Scientist: A cysteine from the heme-attachment motif lies in the binding site of our target, a c-type cytochrome from Paenibacillus. We start with an 89-residue minibinder.

Target: MKETATAKPAPTATPAPASAAPSPSAKPADGGTSTAAQAQVLYKDNCMSCHGAGLAGDFGPNLTKVGSHKTKDEIIAQIMGGKGDMPPFKSALKSEEIEVLAAWLADKK

Starting binder: NKKEELLKILRKILEIMKKIDPKKAEKFKLYIKLIEAAEDMEEIEEIMMKFMRRFMKFIKDLKGEKIDEKDLREMEKLFKKILKILKKQ

The two are predicted to dock like this:
């Protein structure tokens, strides 16, 4: 019994340095908070208790791919009015804050 | 008024929850914030119903743990007060 084991080792550790190093080019004229940073603060303060750190879900559903299933406008409507076990936020958050959250969530695919 | 009565009860429940599990208690502060901002009784009642469902899950999760029976009875008493207030329509 002869077996020609052609080991095809391609242990090419690709050191892909995703230069996802946080861009040091914060725009100098920005003075204020970026919309992504604002969305993250709003998420932490209003959503994370139910949806978990990293959007992974907890009492509420996983949101890591919500932008694949819902448009920004659909996300706005759900945050405003609630759905199922999700309470409404229309009185607790300003329309601008809900829009910032929804845009950020719509990018999650 | 009903809103203030409900908020008083929620704050008492939150204090008891902080004794039992401070990290989970932090999650329930959301309901106080939402009710404080709410503009009508229908919105308040909707938020309260969702609070009550989450609170029942919290109590269920405590069943396998040793907790002070006095705290459980106090939370149950406060829960009954909420129900009485909500039925007062």
């Amino acid at each position: 019994m002869k077996e020609t084991a052609t080991a095809k080792p391609a242990p090419t550790a690709t050191p892909a340095p995703a230069s996802a190093a946080p861009s040091p080019s914060a725009k100098p004229a920005d003075g204020g908070t970026s919309t992504a940073a604002q969305a993250q603060v709003l998420y932490k303060d209003n959503c994370m208790s139910c949806h978990g750190a990293g959007l992974a879900g907890d009492f509420g559903p996983n949101l890591t791919k919500v932008g694949s299933h819902k448009t920004k406008d659909e996300i706005i409507a759900q945050i405003m009015g609630g759905k199922g076990d999700m309470p409404p936020f229309k009185s607790a958050l300003k329309s601008e804050e809900i829009e910032v959250l929804a845009a950020w969530l719509a990018d999650k695919k | 008024n009903k809103k203030e009565e409900l908020l008083k009860i929620l704050r008492k429940i939150l204090e008891i929850m902080k004794k039992i599990d401070p990290k989970k208690a932090e999650k329930f502060k959301l309901y106080i914030k939402l009710i404080e901002a709410a503009e009508d009784m229908e919105e308040i009642e909707e938020i309260m119903m969702k609070f009550m469902r989450r609170f029942m899950k919290f109590i269920k999760d405590l069943k396998g743990e040793k907790i002070d029976e006095k705290d459980l009875r106090e939370m149950e008493k406060l829960f009954k007060k909420i129900l009485k207030i909500l039925k007062k329509q």

Colleague: All structures here are generated by models, and the binding effects are predicted from them, not measured.

Scientist: What does L34V do? In the binder's second helix, L34 rests against target P87 and F89.

Colleague: Predicted affinity is about the same. Valine keeps both contacts, and binder K27 and Y31 gain some, so a smaller aliphatic side chain seems to fit. The starting design remains the running best.

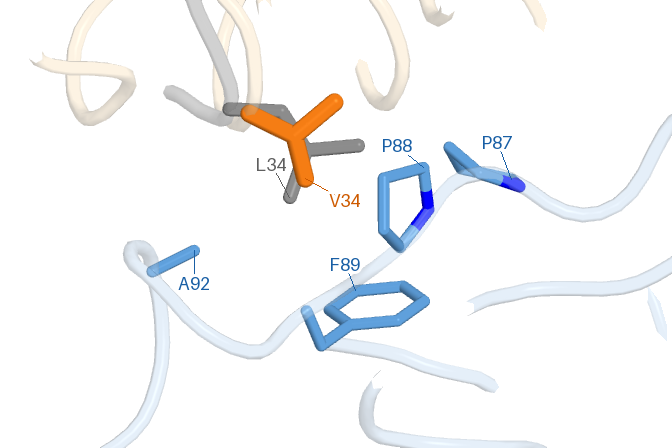
L34V near target P87 and F89, with the old side chain gray, the new one orange and target residues blue. Only one of the repeated predictions is pictured each time, with dashes for its possible hydrogen bonds; some don't hold up in repeat predictions, and the text doesn't count them.

Scientist: And E43T with R53T, in the third helix? E43 touches target K90 and hydrogen-bonds to S91, while R53 forms a salt bridge with target D85.

Colleague: The pair is predicted to impair binding. Both threonines hardly reach the target, though binder R54 picks up a bridge to D85. They are probably too short, but neither can be blamed alone.

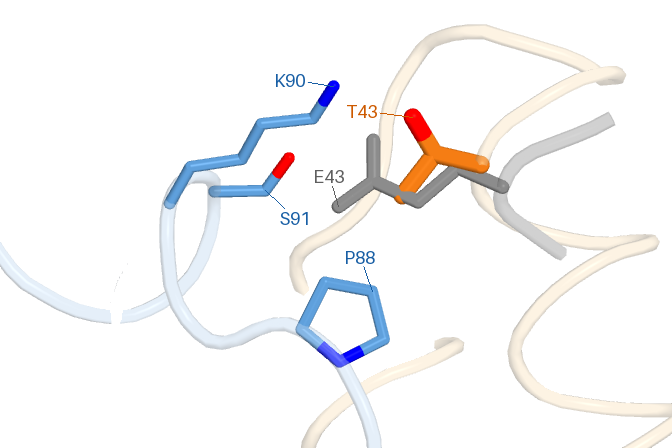
E43T beside target P88, K90 and S91.

Scientist: Further along that helix, K57 lies against target F59. What about K57Y?

Colleague: Predicted affinity increases, making this the running best. Tyrosine also meets F59, and an aromatic ring plausibly suits that partner better than a flexible lysine, even though binder K50 and R53 each lose a contact.

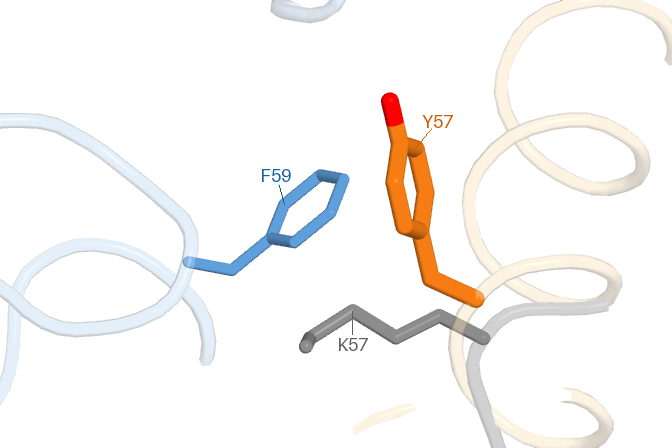
K57Y beside target F59.

Scientist: Next come E43R and K50F. E43 holds target K90 and S91; binder K50 lies along target G84 to P87, hydrogen-bonding to the G84 backbone.

Colleague: This variant is a poorer predicted binder. Arginine only grazes S91, phenylalanine covers target D85 to P88 without the hydrogen bond, and binder I47 loses target P88. A positive charge near K90 or a bulky ring against the loop could be responsible.

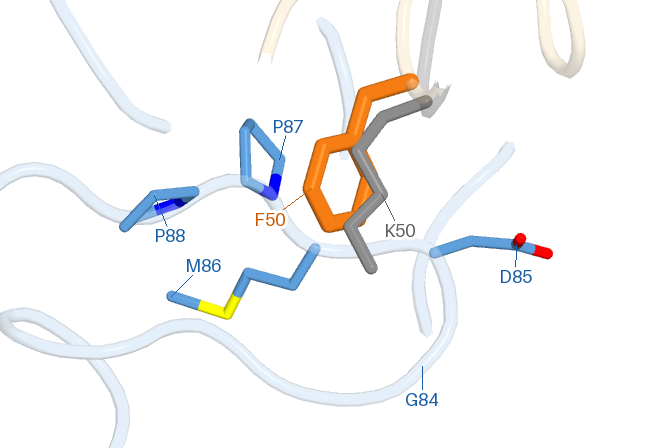
K50F along target G84 to P88.

Scientist: What if L34E replaces the leucine on target P87 and F89?

Colleague: Predicted affinity decreases sharply, and the complex has no reliable pose. Burying a carboxylate against two nonpolar rings would probably be costly.

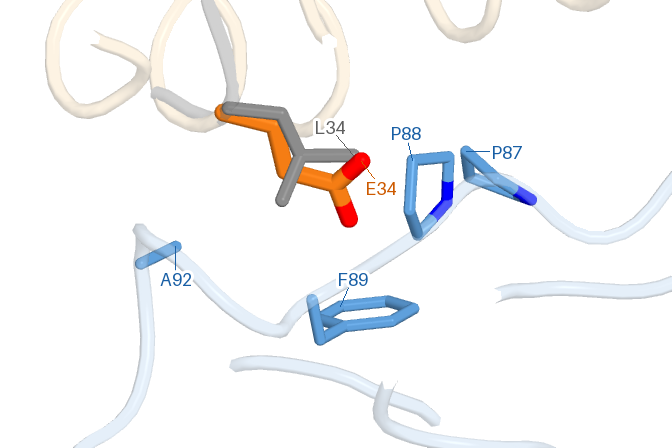
L34E, overlaid on the earlier design's pose, near target P87 and F89.

Scientist: How about K50A alone, at the binder lysine that spans target G84 to P87?

Colleague: It is predicted to be advantageous and joins the running best. Alanine touches only P87, while binder R53 regains packing on target D85. Perhaps a small side chain lets the loop settle more comfortably, or burying the lysine costs more than its hydrogen bond repays.

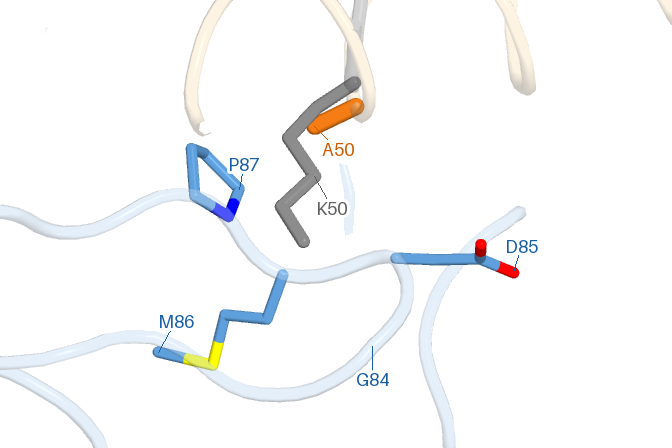
K50A beside target G84 to P87.

Scientist: Now E46Y with F58Y. Binder E46 touches target P88, and binder F58 has no consistent target contact.

Colleague: Predicted affinity is higher, and both carry forward. Y46 packs against target G82 and P88 and hydrogen-bonds to the backbone of K83 and G84, while Y58 stays off the interface. Tyrosine's ring and hydroxyl seem well matched to that loop, although its contribution isn't isolated.

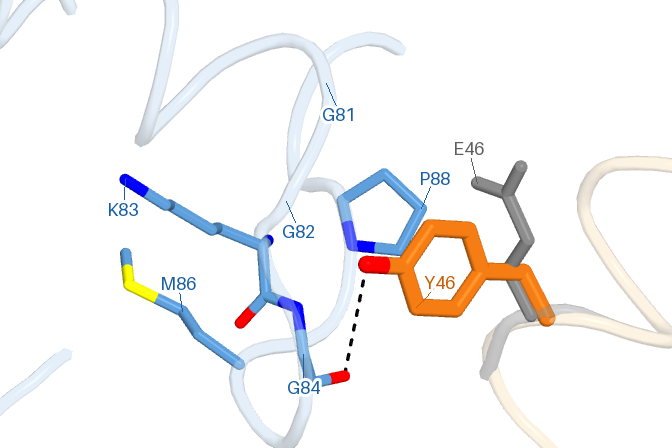
E46Y beside target G82, K83, G84 and P88.

Scientist: What of E15R with R54K? E15, in the first helix, makes no lasting target contact. R54 hydrogen-bonds to the backbone of target S49 and rests on F59.

Colleague: Predicted affinity decreases. R15 remains uninvolved. Lysine touches target C50 and F59 but lacks the S49 bond, and binder R53 loses a hydrogen bond to the target G84 backbone. Arginine's longer reach may matter at 54, though the other swap could contribute.

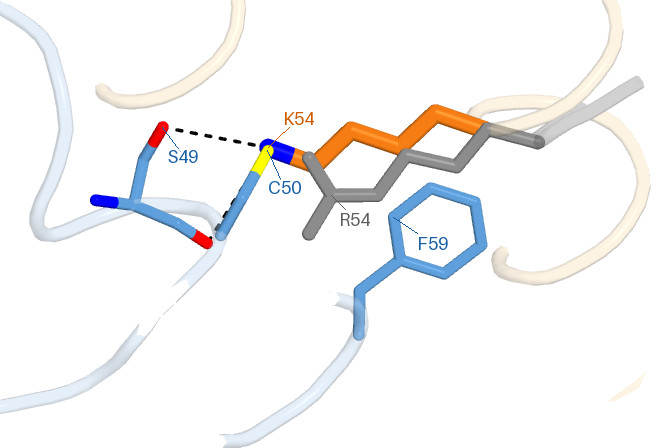
R54K near target S49, C50 and F59.

Scientist: Suppose L34F puts a ring where leucine meets target P87 and F89.

Colleague: That is predicted to be severely damaging, with no dependable pose. Phenylalanine is nonpolar too, so its bulk and rigid shape are the likelier trouble.

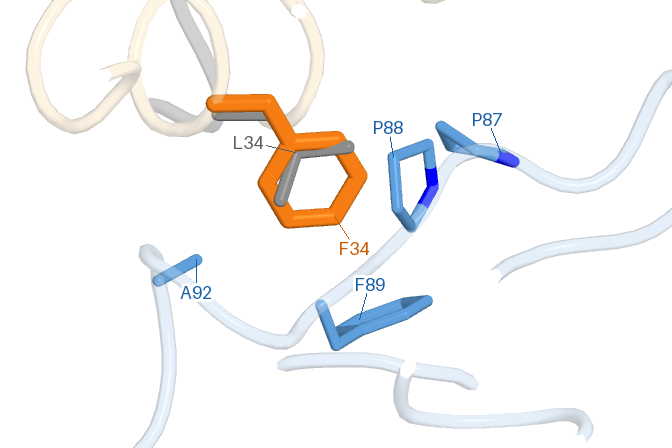
L34F near target P87 and F89.

Scientist: And R54K with M56R? R54 engages target S49 and F59, whereas binder M56 has no regular partner on the target.

Colleague: Predicted affinity is much lower. Lysine now touches F59 and bonds to its backbone instead of S49's. Binder Y57 loses F59, and R53 loses its bond to target G84. R56 stays off the target, but its charge might disturb the binder's own packing.

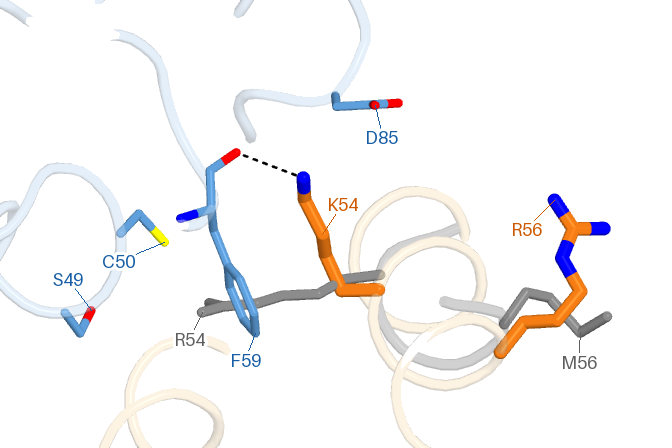
R54K and M56R with target S49, C50, F59 and D85.

Scientist: Binder Y46 packs on target G82 and P88 and bonds to the K83 and G84 backbone. What does Y46W do?

Colleague: It is predicted to impair binding. Tryptophan keeps the packing and the G84 bond, but touches K83 without bonding to it, and binder R53 loses its own G84 bond. Tyrosine's hydroxyl apparently serves this backbone better than a larger ring does.

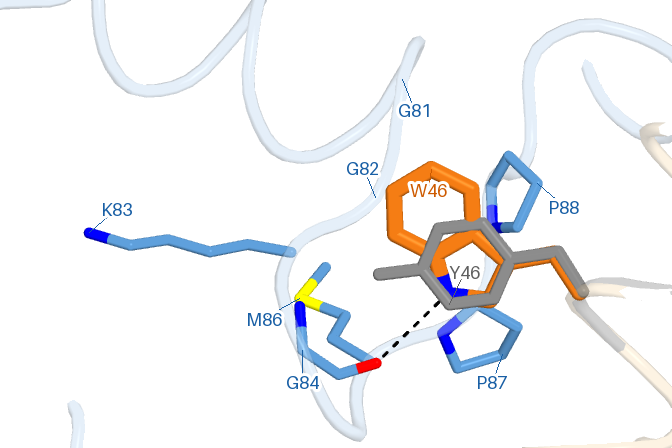
Y46W near target G82, K83, G84 and P88, with the old binder overlaid on the new pose.

Scientist: Consider L30M with L34F. L30 contacts target N46 and F89, and L34 contacts target P87 and F89.

Colleague: This is a far poorer predicted binder, lacking a trustworthy pose. L34F does that by itself, so we learn little about methionine.

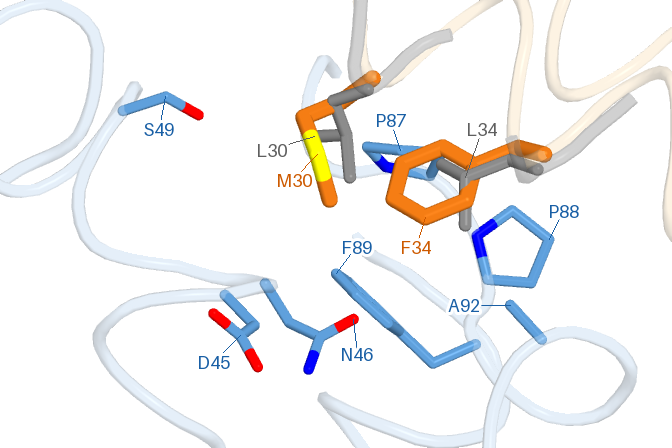
L30M and L34F near target N46, P87 and F89.

Scientist: What about K27R with L34F? Binder K27 forms a salt bridge with target D58 and touches S49, while L34 sits on target P87 and F89.

Colleague: Predicted affinity decreases steeply, and the placement is uncertain. Arginine preserves the charge but evidently cannot offset the phenylalanine.

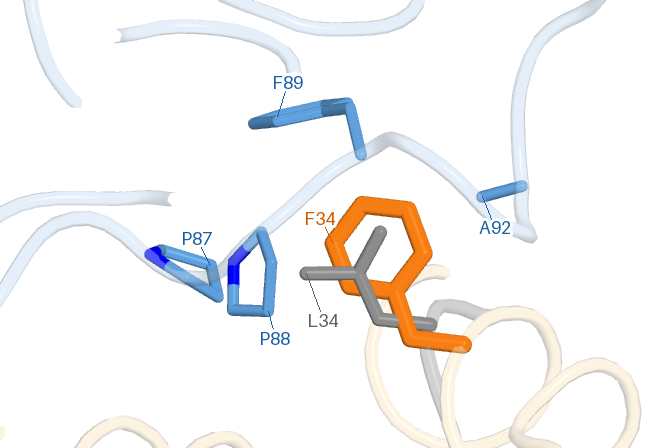
L34F beside target P87, P88, F89 and A92.

Scientist: In a binder loop, E39 just brushes target S91. And with E39D?

Colleague: The swap is predicted to be tolerated, with essentially no change, and isn't kept. The shorter aspartate has no stable target contact, suggesting that the original touch matters little.

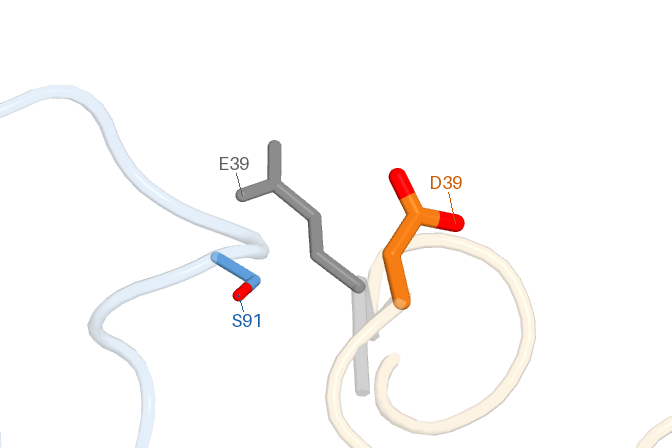
E39D near target S91.

Scientist: Take L34F with Y57H. L34 lies on target P87 and F89, and Y57 on target F59.

Colleague: Together they are predicted to impair binding greatly, and no convincing pose emerges. The likely crowding at 34 masks whatever histidine does.

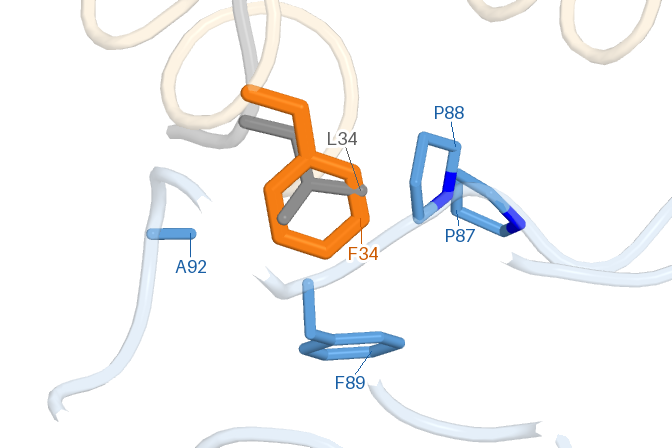
L34F next to target P87 and F89.

Scientist: How do N1S and L30I fare? N1, at the binder's tip, has no steady partner on the target, and L30 meets target N46 and F89.

Colleague: Predicted affinity increases, and this becomes the running best. S1 stays clear of the target, and isoleucine keeps the same two partners. The contacts don't explain the gain, and neither swap can take the credit alone.

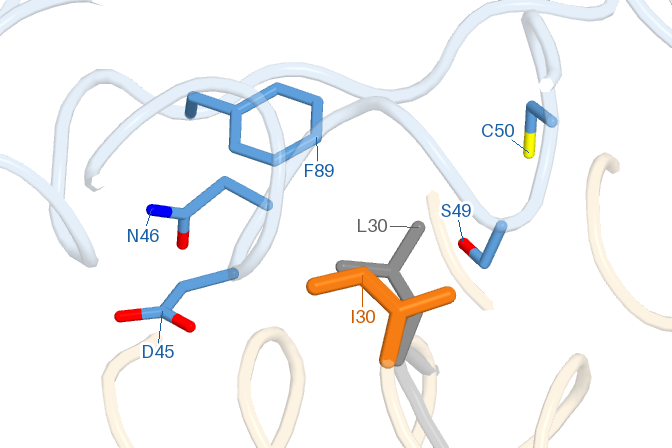
L30I near target N46 and F89.

Scientist: And L34Y with R54Q? L34 packs against target P87 and F89; R54 bonds to the target S49 backbone and touches F59.

Colleague: They are predicted to be very damaging, leaving no credible pose. Tyrosine may crowd the site as phenylalanine seems to, and glutamine removes arginine's reach and charge. The two effects can't be separated.

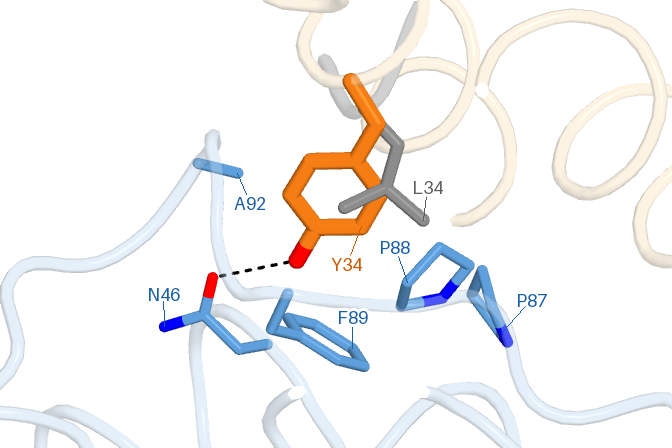
L34Y near target P87 and F89.

Scientist: Which design comes out best overall?

Colleague: The one carrying N1S, L30I, E46Y, K50A, K57Y and F58Y. It is a far better predicted binder than the start, with a confidently modelled interface.

Final binder: SKKEELLKILRKILEIMKKIDPKKAEKFKIYIKLIEAAEDMEEIEYIMMAFMRRFMYYIKDLKGEKIDEKDLREMEKLFKKILKILKKQ

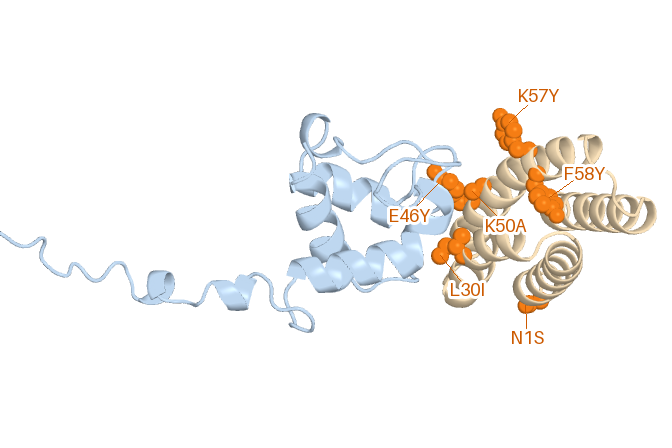
The final complex, with the target pale blue, the binder pale orange and side chains changed from the start as orange spheres.

Scientist: So what does this target want from a binder?

Colleague: The predictions favor aliphatic side chains over target P87, P88 and F89, supplied by binder I30, L34 and I47. At 34, leucine or valine fits. Along the target's G82 to P88 loop, they favor small alanine at binder 50 and tyrosine at 46, whose hydroxyl can reach the backbone. Target F59 suits tyrosine at binder 57, with arginine at 54 bonding to the target S49 backbone.

Around these, the favored design keeps binder K27 and R53 paired with target D58 and D85, and binder K33 and E43 hydrogen-bonded to target N46 and S91, though none is varied alone. Above all, the predictions favor avoiding glutamate or an aromatic ring at binder 34. They also weigh against tryptophan at 46 and, less conclusively, against shortening the side chains at 43, 53 and 54.